# Reading a nanobody interface on ClpS, variant by variant

The target was ClpS, a Clp protease adaptor from the Bacteroidota/Chlorobiota group, with this sequence: MTQANKPASTEETLELEDVETSASEPWRVILYNDEDHTFEEVIAQLIKAIQCTREKASQLTFEVHHHGSAVVYEGEFDKALRVKAILEEIDLITEIKG

The starting binder was a 119-residue nanobody: QLQLVESGGGLVQPGGSLRLSCEASGFTFSRNEFYWYRQAPGKQRELVAFISSDGYANFADSVKGRFTISRDNAKNTVYLQMNSLRPEDTAIYYCVTLLRSRGRTRYYWGKGTPVTVSS

Predicted starting complex, target first:
Amino acid sequence: MTQANKPASTEETLELEDVETSASEPWRVILYNDEDHTFEEVIAQLIKAIQCTREKASQLTFEVHHHGSAVVYEGEFDKALRVKAILEEIDLITEIKG
Amino acid sequence: QLQLVESGGGLVQPGGSLRLSCEASGFTFSRNEFYWYRQAPGKQRELVAFISSDGYANFADSVKGRFTISRDNAKNTVYLQMNSLRPEDTAIYYCVTLLRSRGRTRYYWGKGTPVTVSS
């Protein structure tokens, strides 16, 4: 008969699913520079789309002008779609990246 | 015709102040936003300051806290107050506006006013 071995110990080092990864990349809405809009038009549309302060919208508008583009929203896909749609109401150039 | 005429540039010591003016004509001043750009020798033009038609202002990080912008609709004039000037502020400063006509947008530039900050 097989020898009596130590019972196989199961190393239980974890609680049930207490730590789950939440590291998924957010969806990004990118606004691109164009020469067909005033800063005021872009600022107003950003406030409408992402419900930010005029200060933040102005900062993003400056960034788009200086760097050619800016990430104006990071988050859930459904809201990224709504932000993109609102910005495109006045023909701003946008892209969603995952 | 449409004109933007800058004035007020000159030579100033570090830490000094200058006030630039941009007098506009040939369009409805009160409905337009205005920009100040600058270009240093050998560098690309950069946007320095913005003022909306209703007087809201914003600035590039490099000049925040040192420059202010204002407008006087009665005089059709935009002002750039430059304080605590540094040698790196040396540039030609341009007044710029954007006009929309028949669904097209066009940028209009003044001829510029030179600013030199040197001891």
């Amino acid at each position: 008969m097989t020898q009596a071995n130590k019972p196989a110990s199961t190393e239980e080092t974890l609680e049930l699913e207490d730590v789950e990864t939440s590291a998924s990349e957010p969806w990004r809405v990118i606004l691109y520079n164009d020469e067909d809009h005033t800063f005021e038009e872009v600022i107003a549309q950003l406030i409408k789309a992402i419900q930010c302060t005029r200060e933040k919208a102005s900062q993003l508008t400056f960034e788009v002008h200086h760097h050619g583009s800016a990430v104006v929203y990071e988050g859930e896909f459904d809201k990224a779609l709504r932000v993109k749609a609102i910005l495109e109401e006045i023909d701003l150039i946008t892209e969603i990246k995952g | 015709q449409l004109q933007l005429v800058e004035s007020g540039g000159g030579l100033v010591q570090p830490g000094g102040s200058l006030r630039l003016s941009c007098e506009a004509s040939g369009f409805t001043f009160s409905r337009n936003e205005f920009y100040w750009y600058r270009q240093a020798p050998g560098k690309q033009r950069e946007l320095v300051a913005f003022i909306s038609s209703d007087g809201y202002a914003n600035f590039a990080d490099s000049v925040k806290g040192r420059f202010t912008i204002s407008r006087d609709n009665a005089k059709n004039t935009v002002y750039l107050q430059m304080n605590s000037l540094r040698p790196e502020d040396t540039a030609i400063y341009y007044c710029v506006t954007l006009l929309r006509s028949r669904g097209r947008t066009r940028y209009y530039w003044g001829k510029g006013t030179p600013v030199t900050v040197s001891s």

Residues are numbered sequentially along each chain, without an antibody numbering scheme. All structures here were generated by computer, and all effects on binding were predicted from them rather than measured.

The site on ClpS was mostly helical. A loop from Glu35 to Thr38 led into a helix bearing Phe39, Glu40, Glu41 and Ile43, and another helical stretch ran from Arg54 past Ser58 and Phe62 to His65 and His66. The nanobody's CDR1 loop faced the target around Phe39, CDR2 reached from there to Arg54 and Phe62, and CDR3 lay along the target's loop. Framework residues of the binder met the target around His65.

Each variant was built on the running best, the top design up to that point, and compared with it.

## CDR2 along the target's Arg54 helix

The Y56F variant was predicted to be a better binder of ClpS than the starting design. The binder's Tyr56 had rested on target Arg54 and hydrogen-bonded to the backbone of Glu55. Phe56, the same ring without the hydroxyl, gave up that bond but lay against Arg54, Glu55 and Ser58. The broader packing may have outweighed both this loss and that of a hydrogen bond between binder Ser52 and target Arg54. Y56F was carried forward.

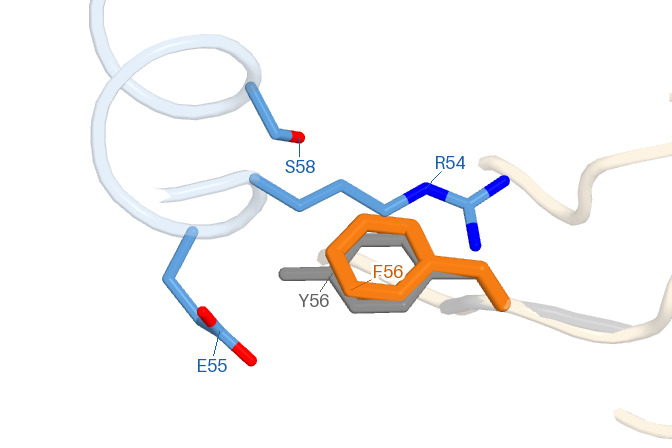
Y56F beside target Arg54, Glu55 and Ser58, with the old side chain in gray, the new one in orange and the target's residues in blue. These views use one predicted model apiece and draw its polar contacts as dashes; the discussion ignores those that don't recur across predictions.

The F56R mutant was expected to bind far less avidly than the running best. Where Phe56 had covered part of the target helix, the arginine variant yielded no reliable bound structure, so there were no new contacts to read. One plausible cause is repulsion, since the change put a positive charge where the ring had touched target Arg54. Phe56 stayed.

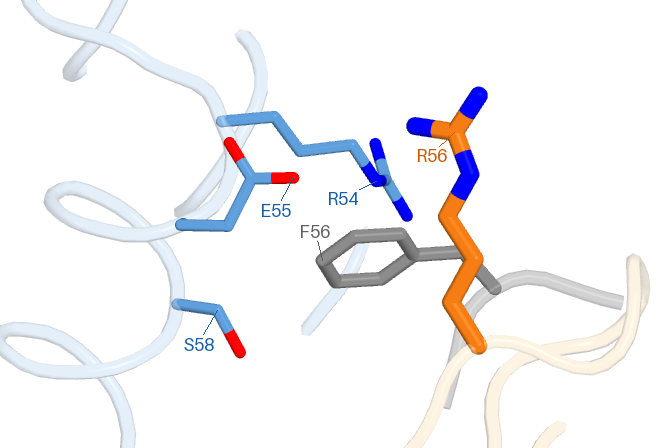
F56R, shown with target Arg54, Glu55 and Ser58.

With F56M in place, the modelled binder appeared to underperform the running best. Met56 still touched target Arg54 and Ser58, but no longer Glu55. Elsewhere, binder Ala60 gained contact with target Phe62, binder Leu47 lost its backbone hydrogen bond to target His66, and binder Asp54 came near the like charge of target Glu40. A flexible hydrophobic chain seemed an incomplete substitute for a flat, rigid ring, and the change was dropped.

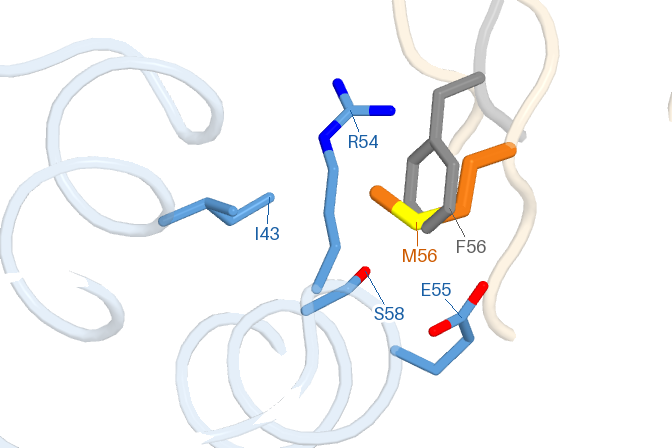
F56M among target Ile43, Arg54, Glu55 and Ser58.

## Around the target's Phe39 and its charged neighbours

Versus the running best, the variant combining E33S and S52N was predicted to be much the weaker binder. Binder Glu33, in CDR1, had nestled against target Thr38, Phe39 and Glu40 and hydrogen-bonded to the backbone of Phe39 and Glu40, while binder Ser52 had touched Glu40. The variant could not be placed on ClpS with confidence.

Backbone NH groups at the start of a helix are good partners for a carboxylate, which may explain how Glu33 sat so near another acid. Serine could be too short to reach them, or asparagine too large for position 52, but the effects could not be separated. Neither change was kept.

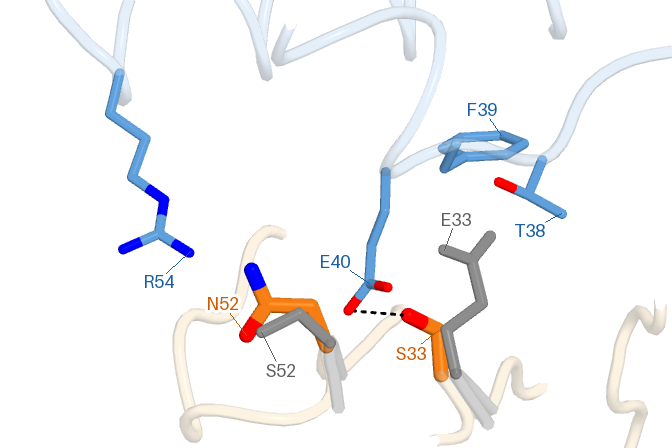
E33S and S52N with target Thr38, Phe39, Glu40 and Arg54.

In the computed complex, the T105H variant bound about as favorably as the running best. Thr105, in the binder's CDR3, had touched target Asp36 and hydrogen-bonded to its backbone. His105 instead leaned on target Thr38 and hydrogen-bonded to Glu41. Meanwhile, binder Arg100 lost its salt bridge to Glu41 and its bond to the Asp36 backbone. The gains and losses may simply have cancelled, and Thr105 remained.

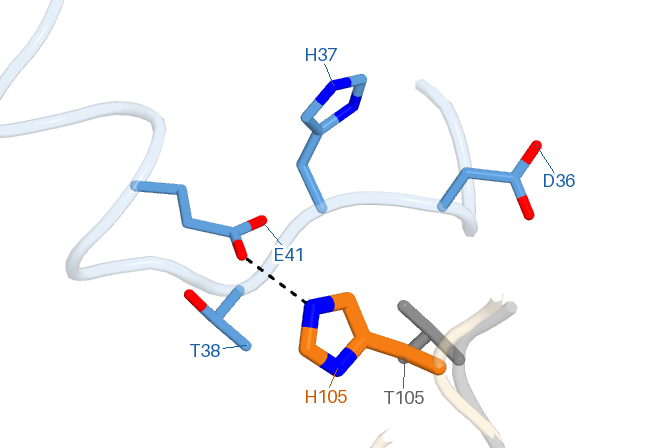
T105H near target Asp36, His37, Thr38 and Glu41, with the old binder laid onto the new pose.

The D54S variant was predicted to be a far worse binder of ClpS than the running best. The binder's Asp54 had formed a salt bridge with the target's Arg54, and with serine there, no dependable arrangement of the complex emerged. Serine is small and polar but carries no charge. Because this change came alone, it suggested that the charge pairing was important to the interface. Asp54 was retained.

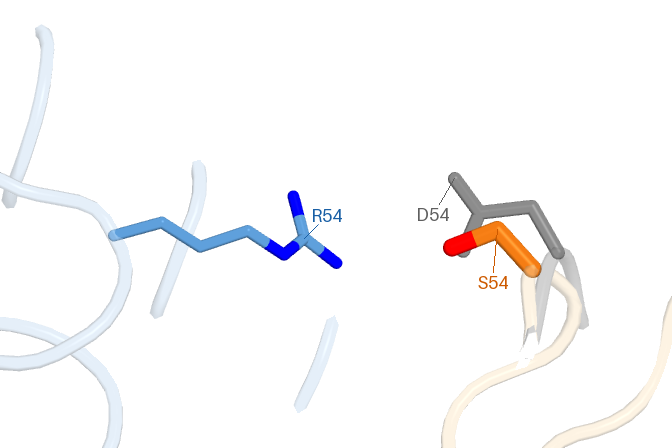
The binder's D54S change opposite the target's Arg54.

The mutant carrying E33F and F56W was expected to bind much less avidly than the running best. Its position on the target was too uncertain to describe. Chemically, a phenylalanine side chain cannot make the hydrogen bonds that binder Glu33 had made to the target backbone, and tryptophan needs more room than Phe56 had occupied beside target Arg54. Either change or both could have been responsible, and the pair was discarded.

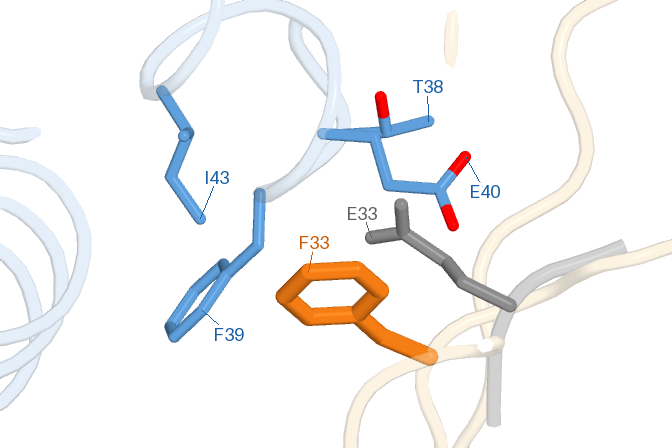
E33F beside target Thr38, Phe39, Glu40 and Ile43.

With Y35M in place, the binder fell far short of the running best in the predictions. Binder Tyr35 had both pressed against target Phe39 and hydrogen-bonded to its backbone. Met35 kept the packing but not the bond. The nanobody also shifted on the target, and its Leu47 lost the backbone hydrogen bond to target His66. Tyrosine's rigid ring and hydroxyl may therefore help set the orientation of the whole binder. Tyr35 stayed.

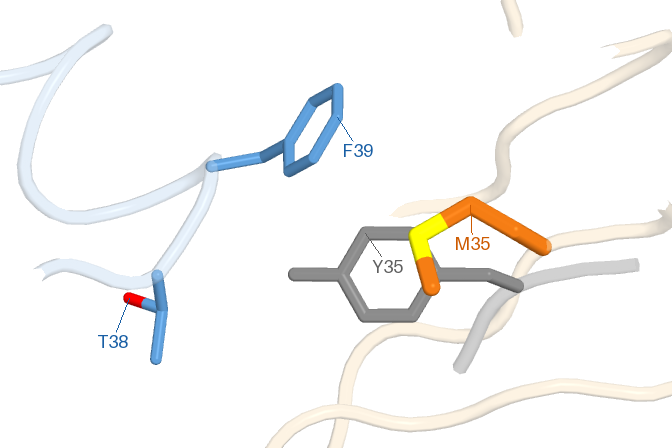
Y35M next to target Thr38 and Phe39.

## The face between the target's Glu40 and Phe62

Versus the running best, the variant combining S52A and N58D was predicted to be the stronger binder. Binder Ala52 touched target Glu40 as serine had. Binder Asp58, like the asparagine before it, hydrogen-bonded to target Ser58 and lay against Ser58 and Phe62. The new contact was over in CDR3, where binder Tyr107 hydrogen-bonded to the backbone of target Glu35.

These contacts did not clearly explain the improvement, and neither change could be credited alone. Both joined Y56F in the running best.

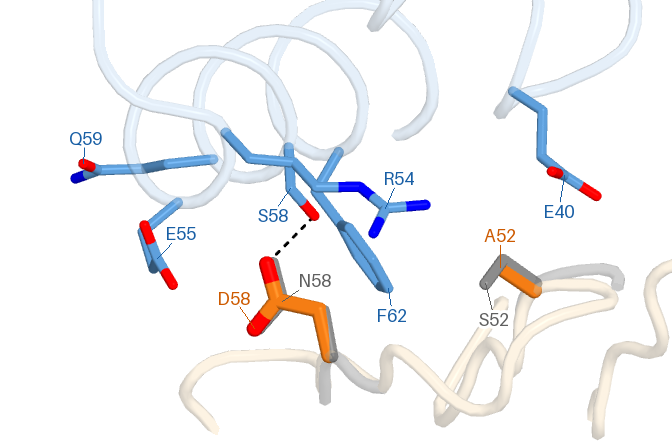
N58D and S52A with target Glu40, Arg54, Glu55, Ser58, Gln59 and Phe62.

In the modelled complex, the variant with F50V and L98I bound less favorably than the running best. Binder Phe50 had spanned a hydrophobic patch made of target Phe39, Ile43 and Phe62. The smaller Val50 reached the phenylalanines but not Ile43, whereas binder Ile98 touched target Thr38 just as leucine had. Poorer filling of the patch was the visible difference, although a cost from L98I could not be excluded. Neither was carried forward.

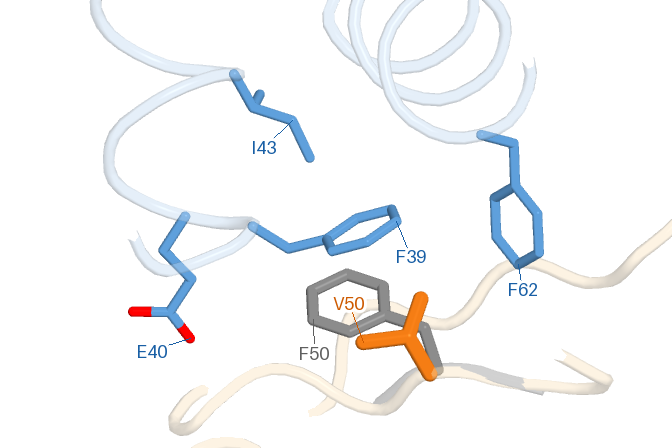
F50V facing target Phe39, Glu40, Ile43 and Phe62.

## Across the CDRs, from the target's loop to its helices

The Y107P variant was predicted to be about as good a binder as the running best. Binder Tyr107 had rested on target Glu35 and hydrogen-bonded to its backbone, while Pro107 made no lasting contact with ClpS. Binder Arg100 also lost its bond to the backbone of target Asp36. These contacts apparently added little, a reminder that hydrogen bonds in a model differ greatly in value. With no clear gain, Tyr107 remained.

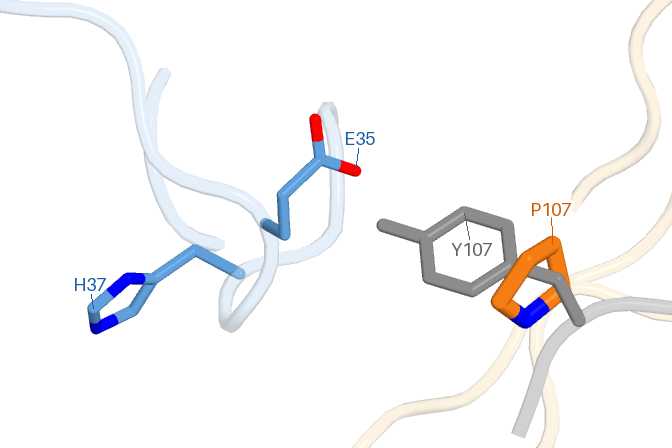
Y107P alongside target Glu35 and His37.

The mutant carrying D54R and F56L was expected to bind far less avidly than the running best. No trustworthy binding geometry was found for it. The first change replaced the acidic partner of target Arg54 with another positive charge, and the second removed the ring that had covered target Arg54, Glu55 and Ser58. The result agreed with those for D54S and F56M, though it could not show how much each change cost. Both were dropped.

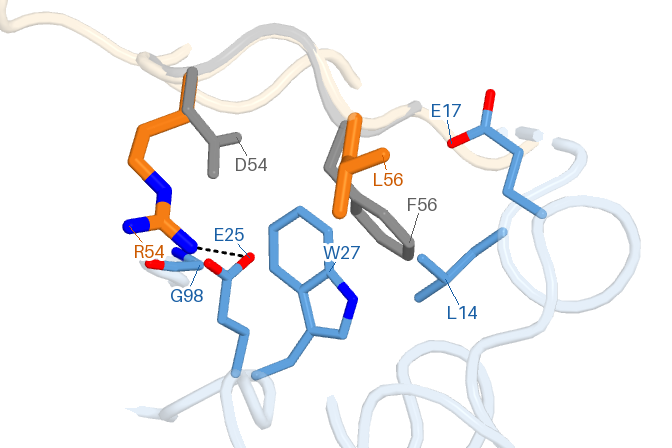
F56L and D54R with target Leu14, Glu17, Glu25, Trp27 and Gly98, the old binder laid onto the new pose.

With S53G in place, the binder was predicted to trail the running best. Binder Ser53 had hydrogen-bonded to target Glu40 through both its backbone and its side chain, and glycine kept only the backbone bond. The bond from binder Tyr107 to target Glu35 also disappeared, but Y107P had suggested that it was dispensable. The missing hydroxyl, perhaps with the extra flexibility of glycine, was the likelier cause. Ser53 was retained.

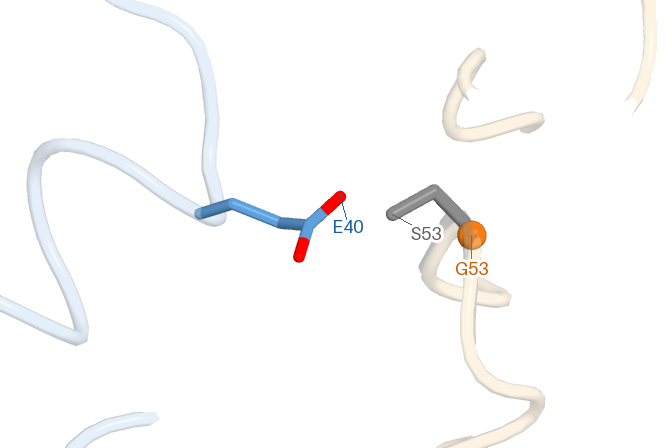
S53G beside target Glu40.

Versus the running best, the variant combining E33S and F56W was computed to be a much weaker binder. Binder Trp56 touched the same target residues as Phe56 had. Binder Ser33, however, kept only a contact with target Glu40, losing the packing against Thr38 and Phe39 and the hydrogen bonds to the backbone.

Removing the like-charge pairing with Glu40 evidently did not make up for the rest. The lost contacts pointed toward position 33, but tryptophan was never tried alone and may have contributed. The running best was unchanged.

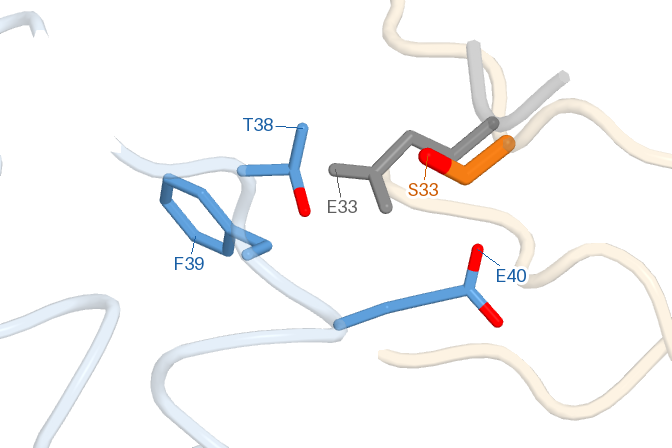
E33S with target Thr38, Phe39 and Glu40.

In the calculations, the variant with A52Y and D58A bound far less favorably than the running best. It settled into no convincing position on ClpS. A bulky tyrosine may not have fitted where binder Ala52 met target Glu40, and an alanine side chain could not reproduce the hydrogen bond from binder Asp58 to target Ser58. The two explanations could not be told apart, and neither change was kept.

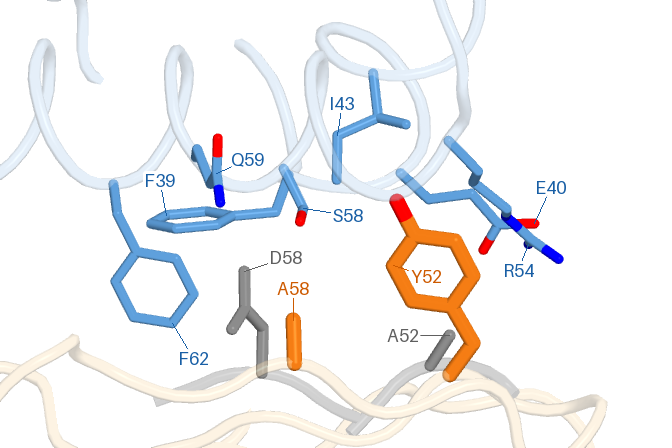
D58A and A52Y among target Phe39, Glu40, Ile43, Arg54, Ser58, Gln59 and Phe62.

The T105L variant was predicted to be a better binder of ClpS than the running best. In that design, binder Thr105 had only grazed target Glu35 and Asp36. Leu105 lay along Asp36, His37 and Thr38, although binder Glu33 lost its packing against target Phe39 and binder Tyr107 its bond to target Glu35.

Even a polar loop offers carbon surface for a hydrophobic side chain to cover. Histidine had also reached Thr38, but leucine did so with the salt bridge from binder Arg100 to target Glu41 intact, which may explain the difference. T105L was kept.

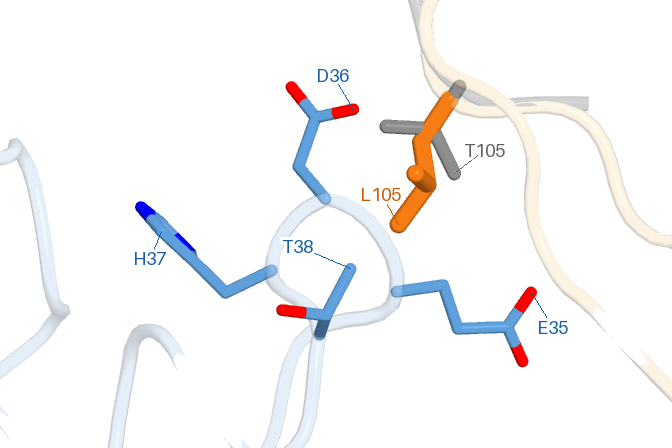
T105L along target Glu35, Asp36, His37 and Thr38.

## The interface as a whole

The best design overall carried S52A, Y56F, N58D and T105L, and was predicted to bind far better than the start. Its sequence was: QLQLVESGGGLVQPGGSLRLSCEASGFTFSRNEFYWYRQAPGKQRELVAFIASDGFADFADSVKGRFTISRDNAKNTVYLQMNSLRPEDTAIYYCVTLLRSRGRLRYYWGKGTPVTVSS

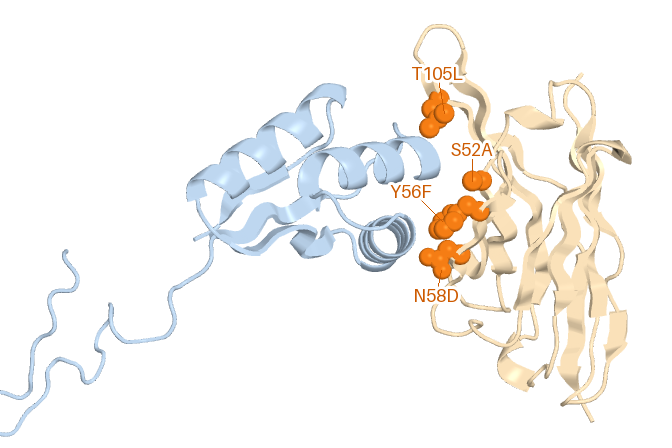
The whole final complex, with ClpS in pale blue, the nanobody in pale orange and the side chains that differ from the start as orange spheres.

For this face of ClpS, the predictions favored a binder with aromatic side chains against the helices. Tyr35 met target Phe39, Phe50 covered the patch of target Phe39, Ile43 and Phe62, and phenylalanine at 56 did better than tyrosine, methionine or arginine. Along the target's loop, leucine was preferred at binder position 105, while position 107 seemed to matter little. Framework Tyr37 and Leu47 also touched the target but were never varied.

Around that packing, the predictions favored specific polar partners on the binder: an acid at 54 for target Arg54, a hydroxyl at 53 for target Glu40, and probably glutamate at 33 for the backbone of target Phe39 and Glu40. Small Ala52 and acidic Asp58 were favored as a pair.

The predictions argued against placing positive charge beside target Arg54, or removing the hydrogen-bonding side chains at binder positions 35 and 53. With less certainty, because those changes came in pairs, they also argued against replacing Glu33, shrinking Phe50 or Asp58, and adding bulk at 52 or 56.